The target was YihA, a protein from Enterobacteriaceae. Its site was a helical surface on which arginines and glutamines lay among hydrophobic side chains, and the binder was a two-helix miniprotein of 67 residues. All structures and effects on binding described here came from prediction, so they are plausible estimates and not measurements.

Target sequence: MRQVYGPVMQSEYWQRQKTLLTEREVSFMKGLFRIVDMKRWYLCPQVRVADIVQLNGNIRPRSRQWWQLFRMVSQWHVDVVIVERRSFSIVAAVELDDASHLRPERRRRDILLEEVLRQAGIPLLRSHDARKLLQMTGEWLNTTGADQQSPEHRS

Starting binder: SSEEIKEVKRQMAEVMQRVLDVLEEMVDEEESGTSNEEEDERYFDEIQRLLKELRQLEAKLAALEAQ

The predicted pose of the binder on its target:
Amino acid sequence: MRQVYGPVMQSEYWQRQKTLLTEREVSFMKGLFRIVDMKRWYLCPQVRVADIVQLNGNIRPRSRQWWQLFRMVSQWHVDVVIVERRSFSIVAAVELDDASHLRPERRRRDILLEEVLRQAGIPLLRSHDARKLLQMTGEWLNTTGADQQSPEHRS
Amino acid sequence: SSEEIKEVKRQMAEVMQRVLDVLEEMVDEEESGTSNEEEDERYFDEIQRLLKELRQLEAKLAALEAQ
Repeated sequence: MRQVYGPVMQSEYWQRQKTLLTEREVSFMKGLFRIVDMKRWYLCPQVRVADIVQLNGNIRPRSRQWWQLFRMVSQWHVDVVIVERRSFSIVAAVELDDASHLRPERRRRDILLEEVLRQAGIPLLRSHDARKLLQMTGEWLNTTGADQQSPEHRS
Repeated sequence: SSEEIKEVKRQMAEVMQRVLDVLEEMVDEEESGTSNEEEDERYFDEIQRLLKELRQLEAKLAALEAQ
């Protein structure tokens, strides 16, 4: 079978991914759906770090360092961001690790990601053990939910 | 004071820049094929030292801003 018509004639370059997430990530998300109070919390998969943090006035906009930091967070994603449904407040980030996090380039990303989220005050829940991470996330949300829940004014 | 706060912020930016520079050195050696596990661990140790310094400066800044 000969190649049909070169680049111009081969105009269908895009195809659908089979799933939004890897098989392991899908299983983890289904686990979260079972344990998380979805009436209170949104679970947002594959969120860009640039969408949950911003550089502040301690760094001059458009400076060299500003662009280095901005470029980094624009290319990174976290597996899940937990958002409070009423306010759309960013509550926590969740990262399910795998063997790829042992590679030097991922380890560099992980170190910086942890520091970026720490500075921004966004809790990062992470583990390579999916069951442990589900339990940690559920327990954390139960505690946070109890502290933050206010149907009306508190006293 | 305002000048002490500015100096601490400058130091924090310098430490963060050093972290970025170490990371770029690691990438450069990796791309040139000269990296190895022992050297990578020394780079990571340096990054951890710099991040510890950053946390100390952050605590100093918080104390100054509380005055």

One part of the site ran from target R64 to M72, the other from P104 to Q119. The binder's first helix reached across both, while its second lay along the latter. Each mutant was compared with the parent, the best design up to that point.

## Mutant 1: E58K

E58K was predicted to be harmful. On the binder's second helix, E58 had formed a salt bridge with target R118. Lysine put a positive charge in its place, which would be expected to repel the arginine, and the mutant could not be placed reliably on the target.

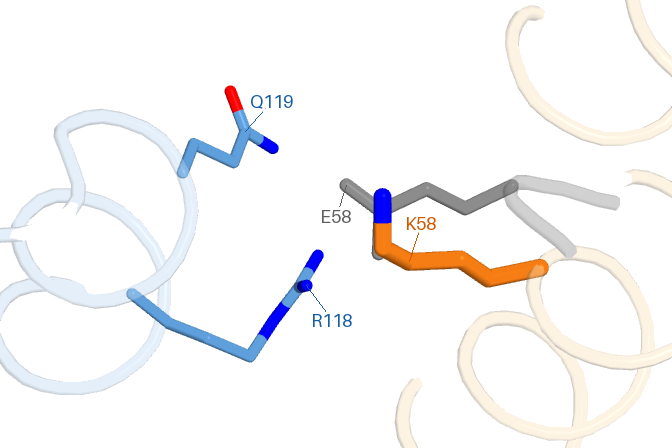
E58K near target R118 and Q119, with the old side chain in gray, the new one in orange and target residues in blue. Dashes in these pictures mark polar contacts in a single prediction; the text counts only contacts that most of the models share.

## Mutant 2: F44E

With F44E, predicted binding was greatly reduced. The ring of F44, on the binder's second helix, had rested against target P104, R107, R108 and I111. No dependable complex emerged with glutamate. Despite the nearby arginines, this spot probably needed a hydrophobic group to cover the proline and isoleucine.

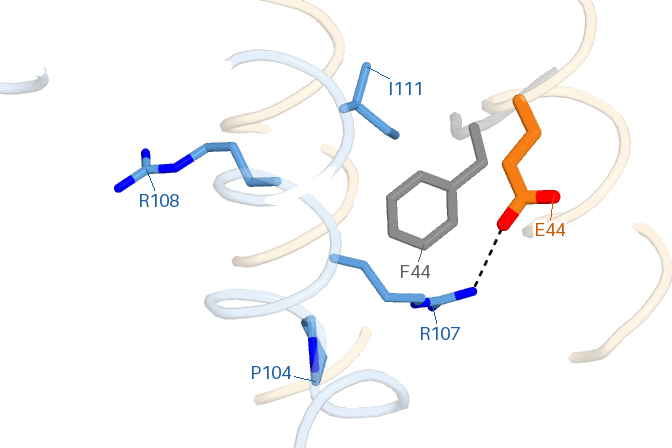
F44E among target P104, R107, R108 and I111.

## Mutant 3: E30D

E30D made predicted binding much weaker. E30, on the binder's first helix, had paired with target R108 while lying close to the like charge of target E105. Aspartate kept the charge on a shorter side chain, yet the binding mode became uncertain. Negative charge alone was evidently not enough here.

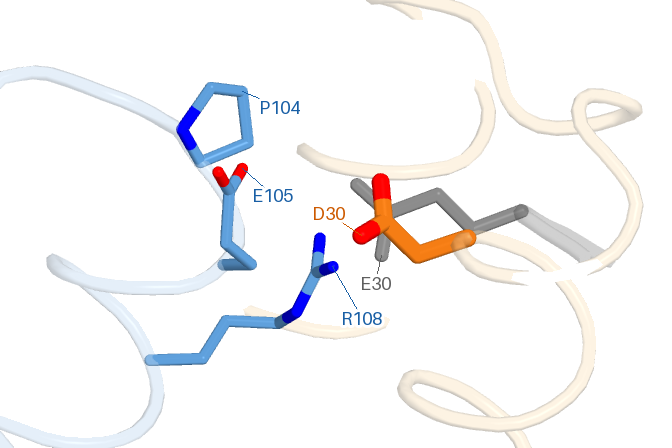
E30D beside target P104, E105 and R108.

## Mutant 4: E41V

E41V was predicted to be very harmful. E41, on the binder's second helix, had made a salt bridge with target R107. Valine can offer an arginine neither charge nor a side-chain hydrogen bond, which may explain why the mutant found no convincing position.

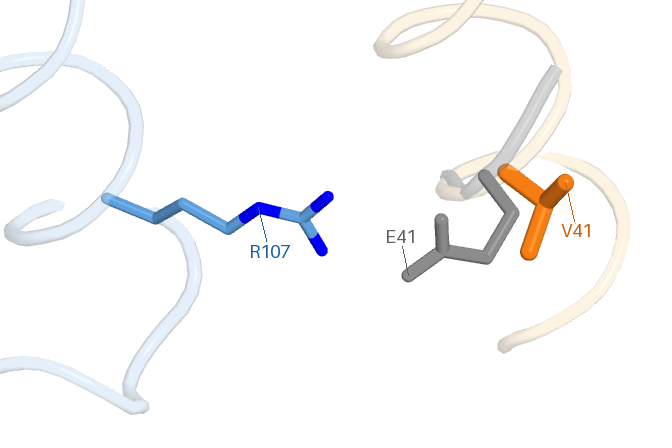
E41V near target R107, with the mutant laid onto the parent's pose.

## Mutant 5: E30I

Predicted binding fell sharply with E30I. The change removed the binder's partner for target R108 and put a branched hydrocarbon in charged surroundings. The modelled complex was too uncertain to show whether the loss or the replacement mattered more.

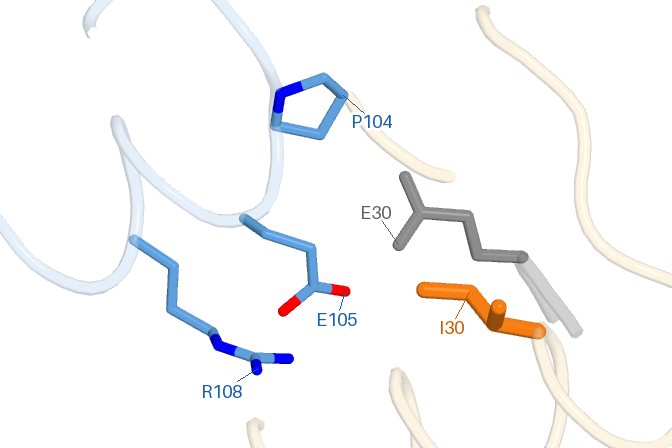
E30I beside target P104, E105 and R108.

## Mutant 6: L20Y

L20Y left predicted binding far weaker. From the binder's first helix, L20 had nestled among target Q65, Q68, L69 and M72. Tyrosine's rigid ring and hydroxyl may have been too much for that space, although there was no trustworthy placement to confirm a clash.

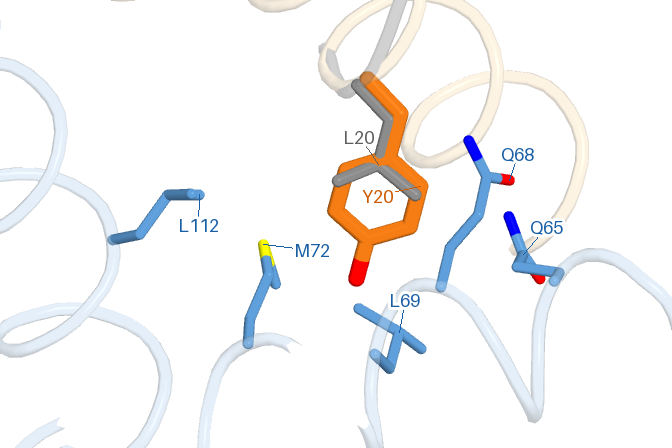
L20Y near target Q65, Q68, L69, M72 and L112, with the mutant laid onto the parent's pose.

## Mutant 7: V27Q

V27Q was predicted to be harmless, though it brought no gain. V27, on the binder's first helix, only grazed target R108, and glutamine did the same. Such marginal contact seemed to leave room for either side chain. Valine was retained.

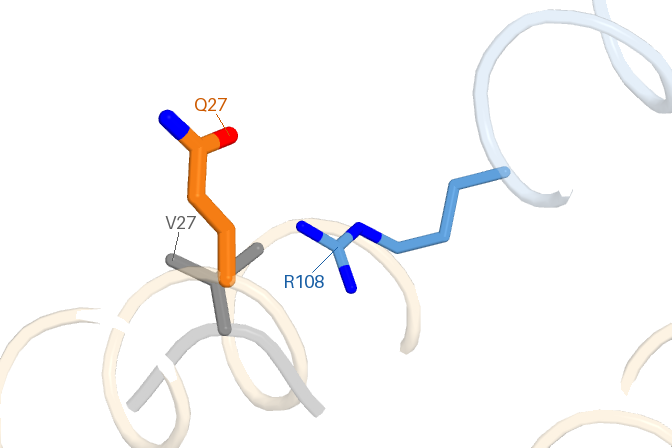
V27Q next to target R108.

## Mutant 8: E30S

With E30S, predicted binding was essentially unchanged. Serine gave up both the salt bridge to target R108 and the proximity to E105, settling against P104. Binder L20, L23 and V27 gained contact with target L112, I111 and P104, respectively, while the E24–Q68, M26–R108 and E41–R107 contacts (binder residue first) disappeared.

The salt bridge at position 30 was therefore dispensable. A small, neutral residue may have allowed a compensating shift that aspartate and isoleucine did not. The starting design remained the parent.

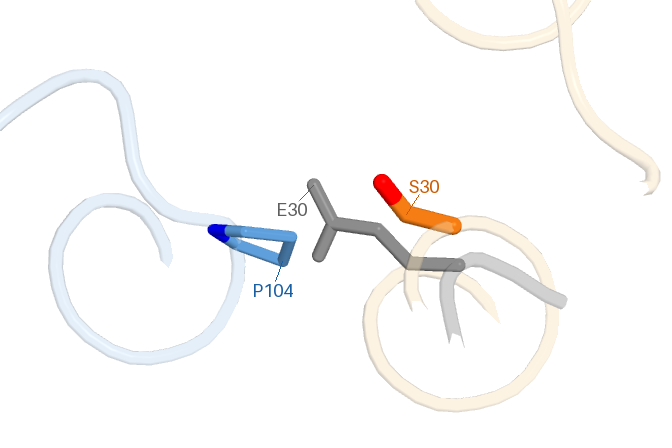
E30S beside target P104, with the parent laid onto the mutant's pose.

## Mutant 9: E41M

E41M greatly reduced predicted binding. Methionine had roughly the reach of the binder's glutamate but could not replace its salt bridge to target R107, and the complex was poorly defined. Together with valine, it suggested that this position needed polarity more than length.

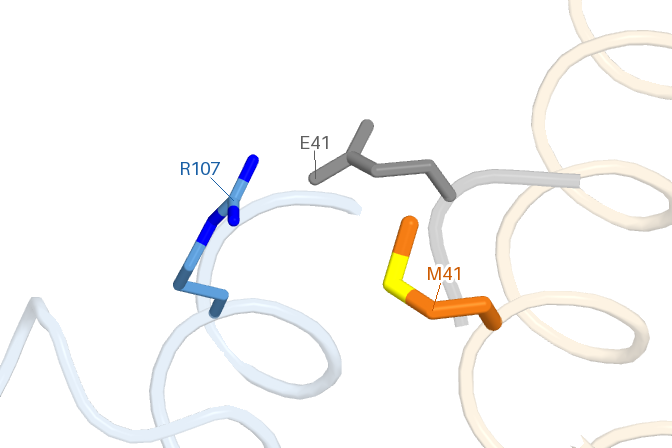
E41M next to target R107.

## Mutant 10: M26L

M26L was predicted to be strongly harmful. M26, on the binder's first helix, had lain against target R108, and with leucine no reliable arrangement was found. A flexible, unbranched chain may follow an arginine more easily, but the contacts did not explain so large an effect.

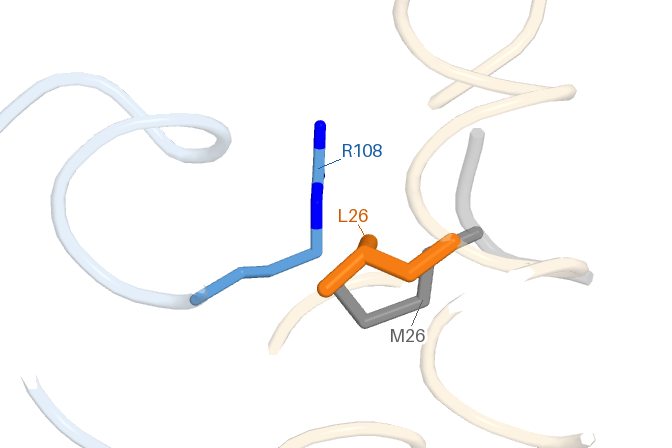
M26L near target R108, with the mutant laid onto the parent's pose.

## Mutant 11: D40I

Predicted binding was weaker with D40I. D40, on the binder's second helix, had only brushed target P104. Isoleucine might seem a natural neighbour for proline, but the mutant's placement was doubtful, and the faint original contact offered no clear reason.

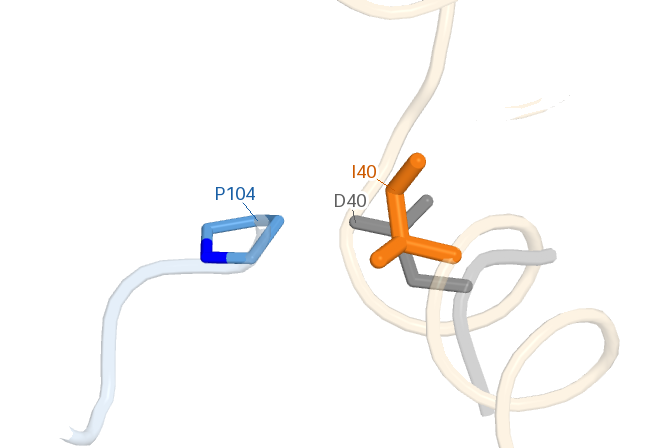
D40I next to target P104.

## Mutant 12: L54Y

L54Y made predicted binding much stronger. L54, on the binder's second helix, had made only glancing contact with target E115 and Q119, whereas tyrosine lay against Q119. Its longer, flat side chain probably bridged a gap, with a hydroxyl suited to this polar edge. The mutant became the parent.

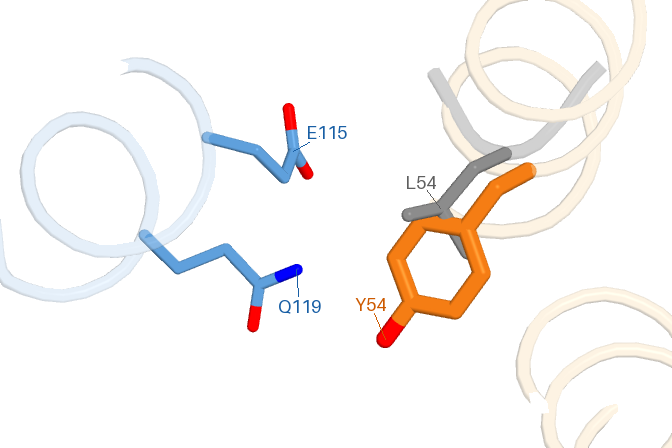
L54Y beside target E115 and Q119.

## Mutant 13: F44L

F44L was predicted to be helpful. Leucine kept the contacts with target P104, R107, R108 and I111. Binder Q48 also came to rest on I111, while binder A13 lost a backbone hydrogen bond to target Q65. Unlike glutamate, leucine preserved the hydrophobic cover, and its smaller size may have let the helix sit more snugly. The change was carried forward with L54Y.

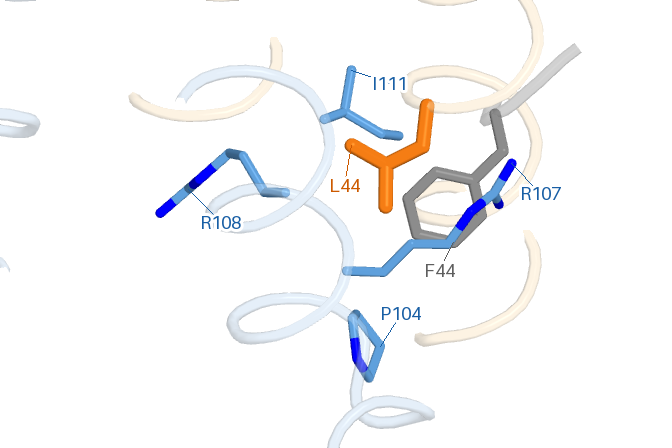
F44L among target P104, R107, R108 and I111.

## Mutant 14: E58S

E58S reduced predicted binding. Serine scarcely reached target R118, so the salt bridge was lost, and binder L44 slipped out of contact with target P104. Since both a neutral and a positive replacement had fared worse, the acid itself appeared to matter.

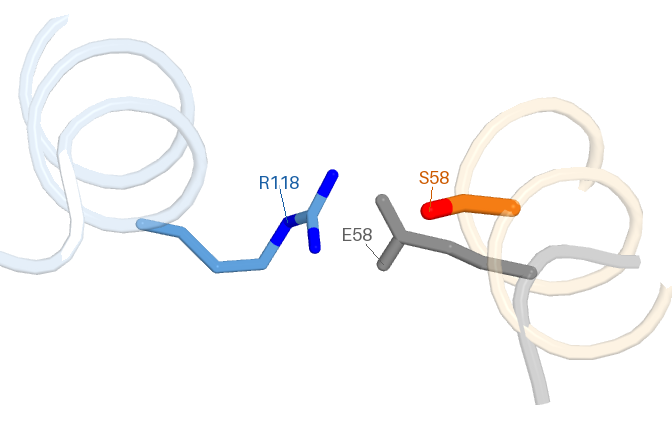
E58S next to target R118.

## Mutant 15: E41Q

With E41Q, predicted binding was weaker. Glutamine exchanged the salt bridge to target R107 for a hydrogen bond, and binder L44 again lost touch with target P104. An amide of glutamate's length seemed to be only a partial substitute.

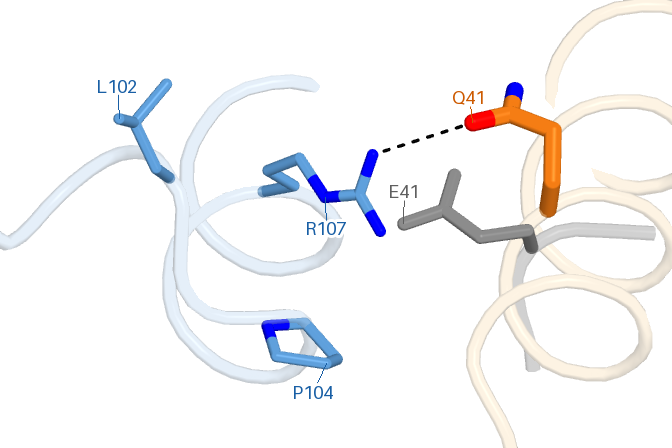
E41Q near target L102, P104 and R107.

## Mutant 16: Q48E

Q48E improved predicted binding. Q48, on the binder's second helix, had hydrogen-bonded to target R107 and leaned on I111. Glutamate, of nearly the same shape, kept the I111 contact and turned the hydrogen bond into a salt bridge, the likely source of the gain. This mutant became the parent, with L54Y and F44L in place.

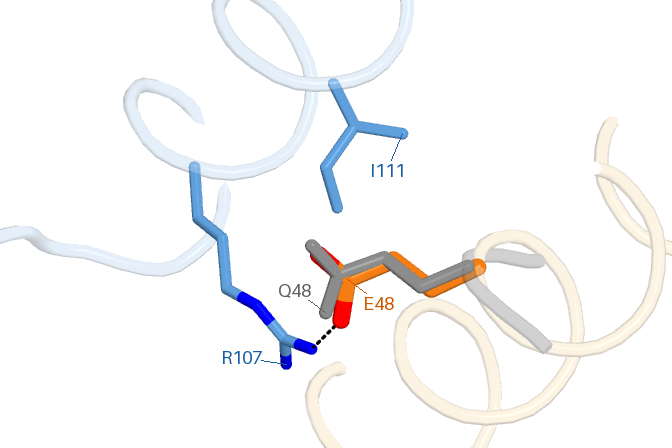
Q48E beside target R107 and I111.

## Mutant 17: Y54L

The reversion Y54L was predicted to be harmful. In this parent, tyrosine only skimmed target E115, R118 and Q119, as did leucine. Elsewhere, binder E58 moved near the like charge of target E115, and binder M16 lost contact with target W66. Tyrosine may thus have helped position the whole binder, since its own contacts did not explain the difference. It was kept.

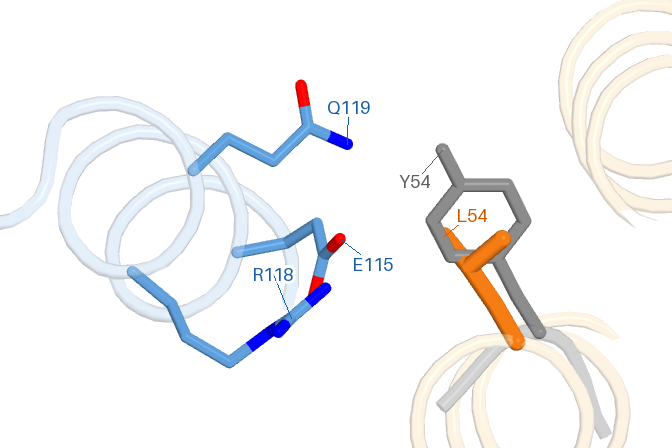
Y54L near target E115, R118 and Q119.

## Mutant 18: E41N

E41N left predicted binding about the same. Asparagine replaced the salt bridge with hydrogen bonding to target R107, including a bond involving the backbone. Charge was therefore not essential at binder position 41 in this parent. The shorter amide may have fitted better than glutamine, but E48 now also paired with R107, so the two were not tested on equal terms. Glutamate stayed.

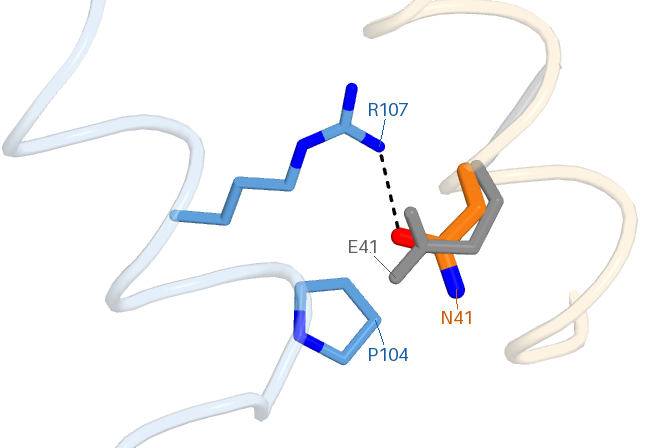
E41N near target P104 and R107.

## Mutant 19: D45Q

Predicted binding was greatly reduced by D45Q. In the parent, D45 on the binder's second helix formed a salt bridge with target R107, whereas glutamine made no lasting contact. The first helix shifted too: binder M16 and L20 left target W66, and D21 lost its hydrogen bond to Q65. New contacts from binder L20 and E24 to target Q68, and from M26 to P104, evidently did not compensate. The aspartate may have helped fix the binder's orientation.

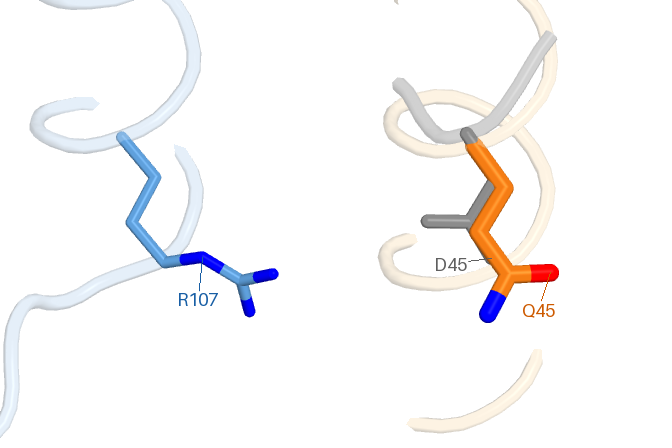
D45Q next to target R107.

## The final design

The best design was mutant 16, which combined L54Y, F44L and Q48E. Its predicted binding was much stronger than that of the starting design, and its interface was modelled with confidence.

Final binder: SSEEIKEVKRQMAEVMQRVLDVLEEMVDEEESGTSNEEEDERYLDEIERLLKEYRQLEAKLAALEAQ

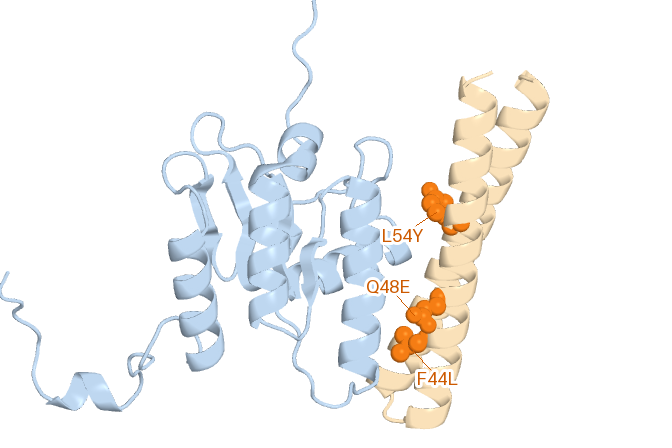
The final complex, with the target in pale blue, the binder in pale orange and the side chains that differ from the start as orange spheres.

## What the target wants from a binder

The predictions favored acidic side chains along the second helix, facing the target's arginines. Binder E41, D45 and E48 gathered around target R107, and E58 paired with R118. Acids were preferred at 45, 48 and 58, while 41 also accepted asparagine in the final background. Among these, position 44 called for a hydrophobic residue over target P104 and I111, with leucine ahead of phenylalanine. Tyrosine was favored at 54, near target Q119. Binder L51 and R55 met target E115 but were never varied.

On the first helix, the predictions favored keeping L20, which ended up against target Q65 and W66, and M26, against R108. Position 30 accepted glutamate or serine, and 27 valine or glutamine. Binder M16 and L23 added hydrophobic contact, and Q17, D21 and E24 bonded to target Q65, though none of these was tested.

The changes to avoid, by these predictions, were an acid at binder position 44, valine, methionine or glutamine at 41, glutamine at 45, lysine or serine at 58, tyrosine at 20, and isoleucine at 30 or 40. Even the conservative E30D and M26L were strongly disfavored, so chemical similarity was no guarantee of a predicted fit.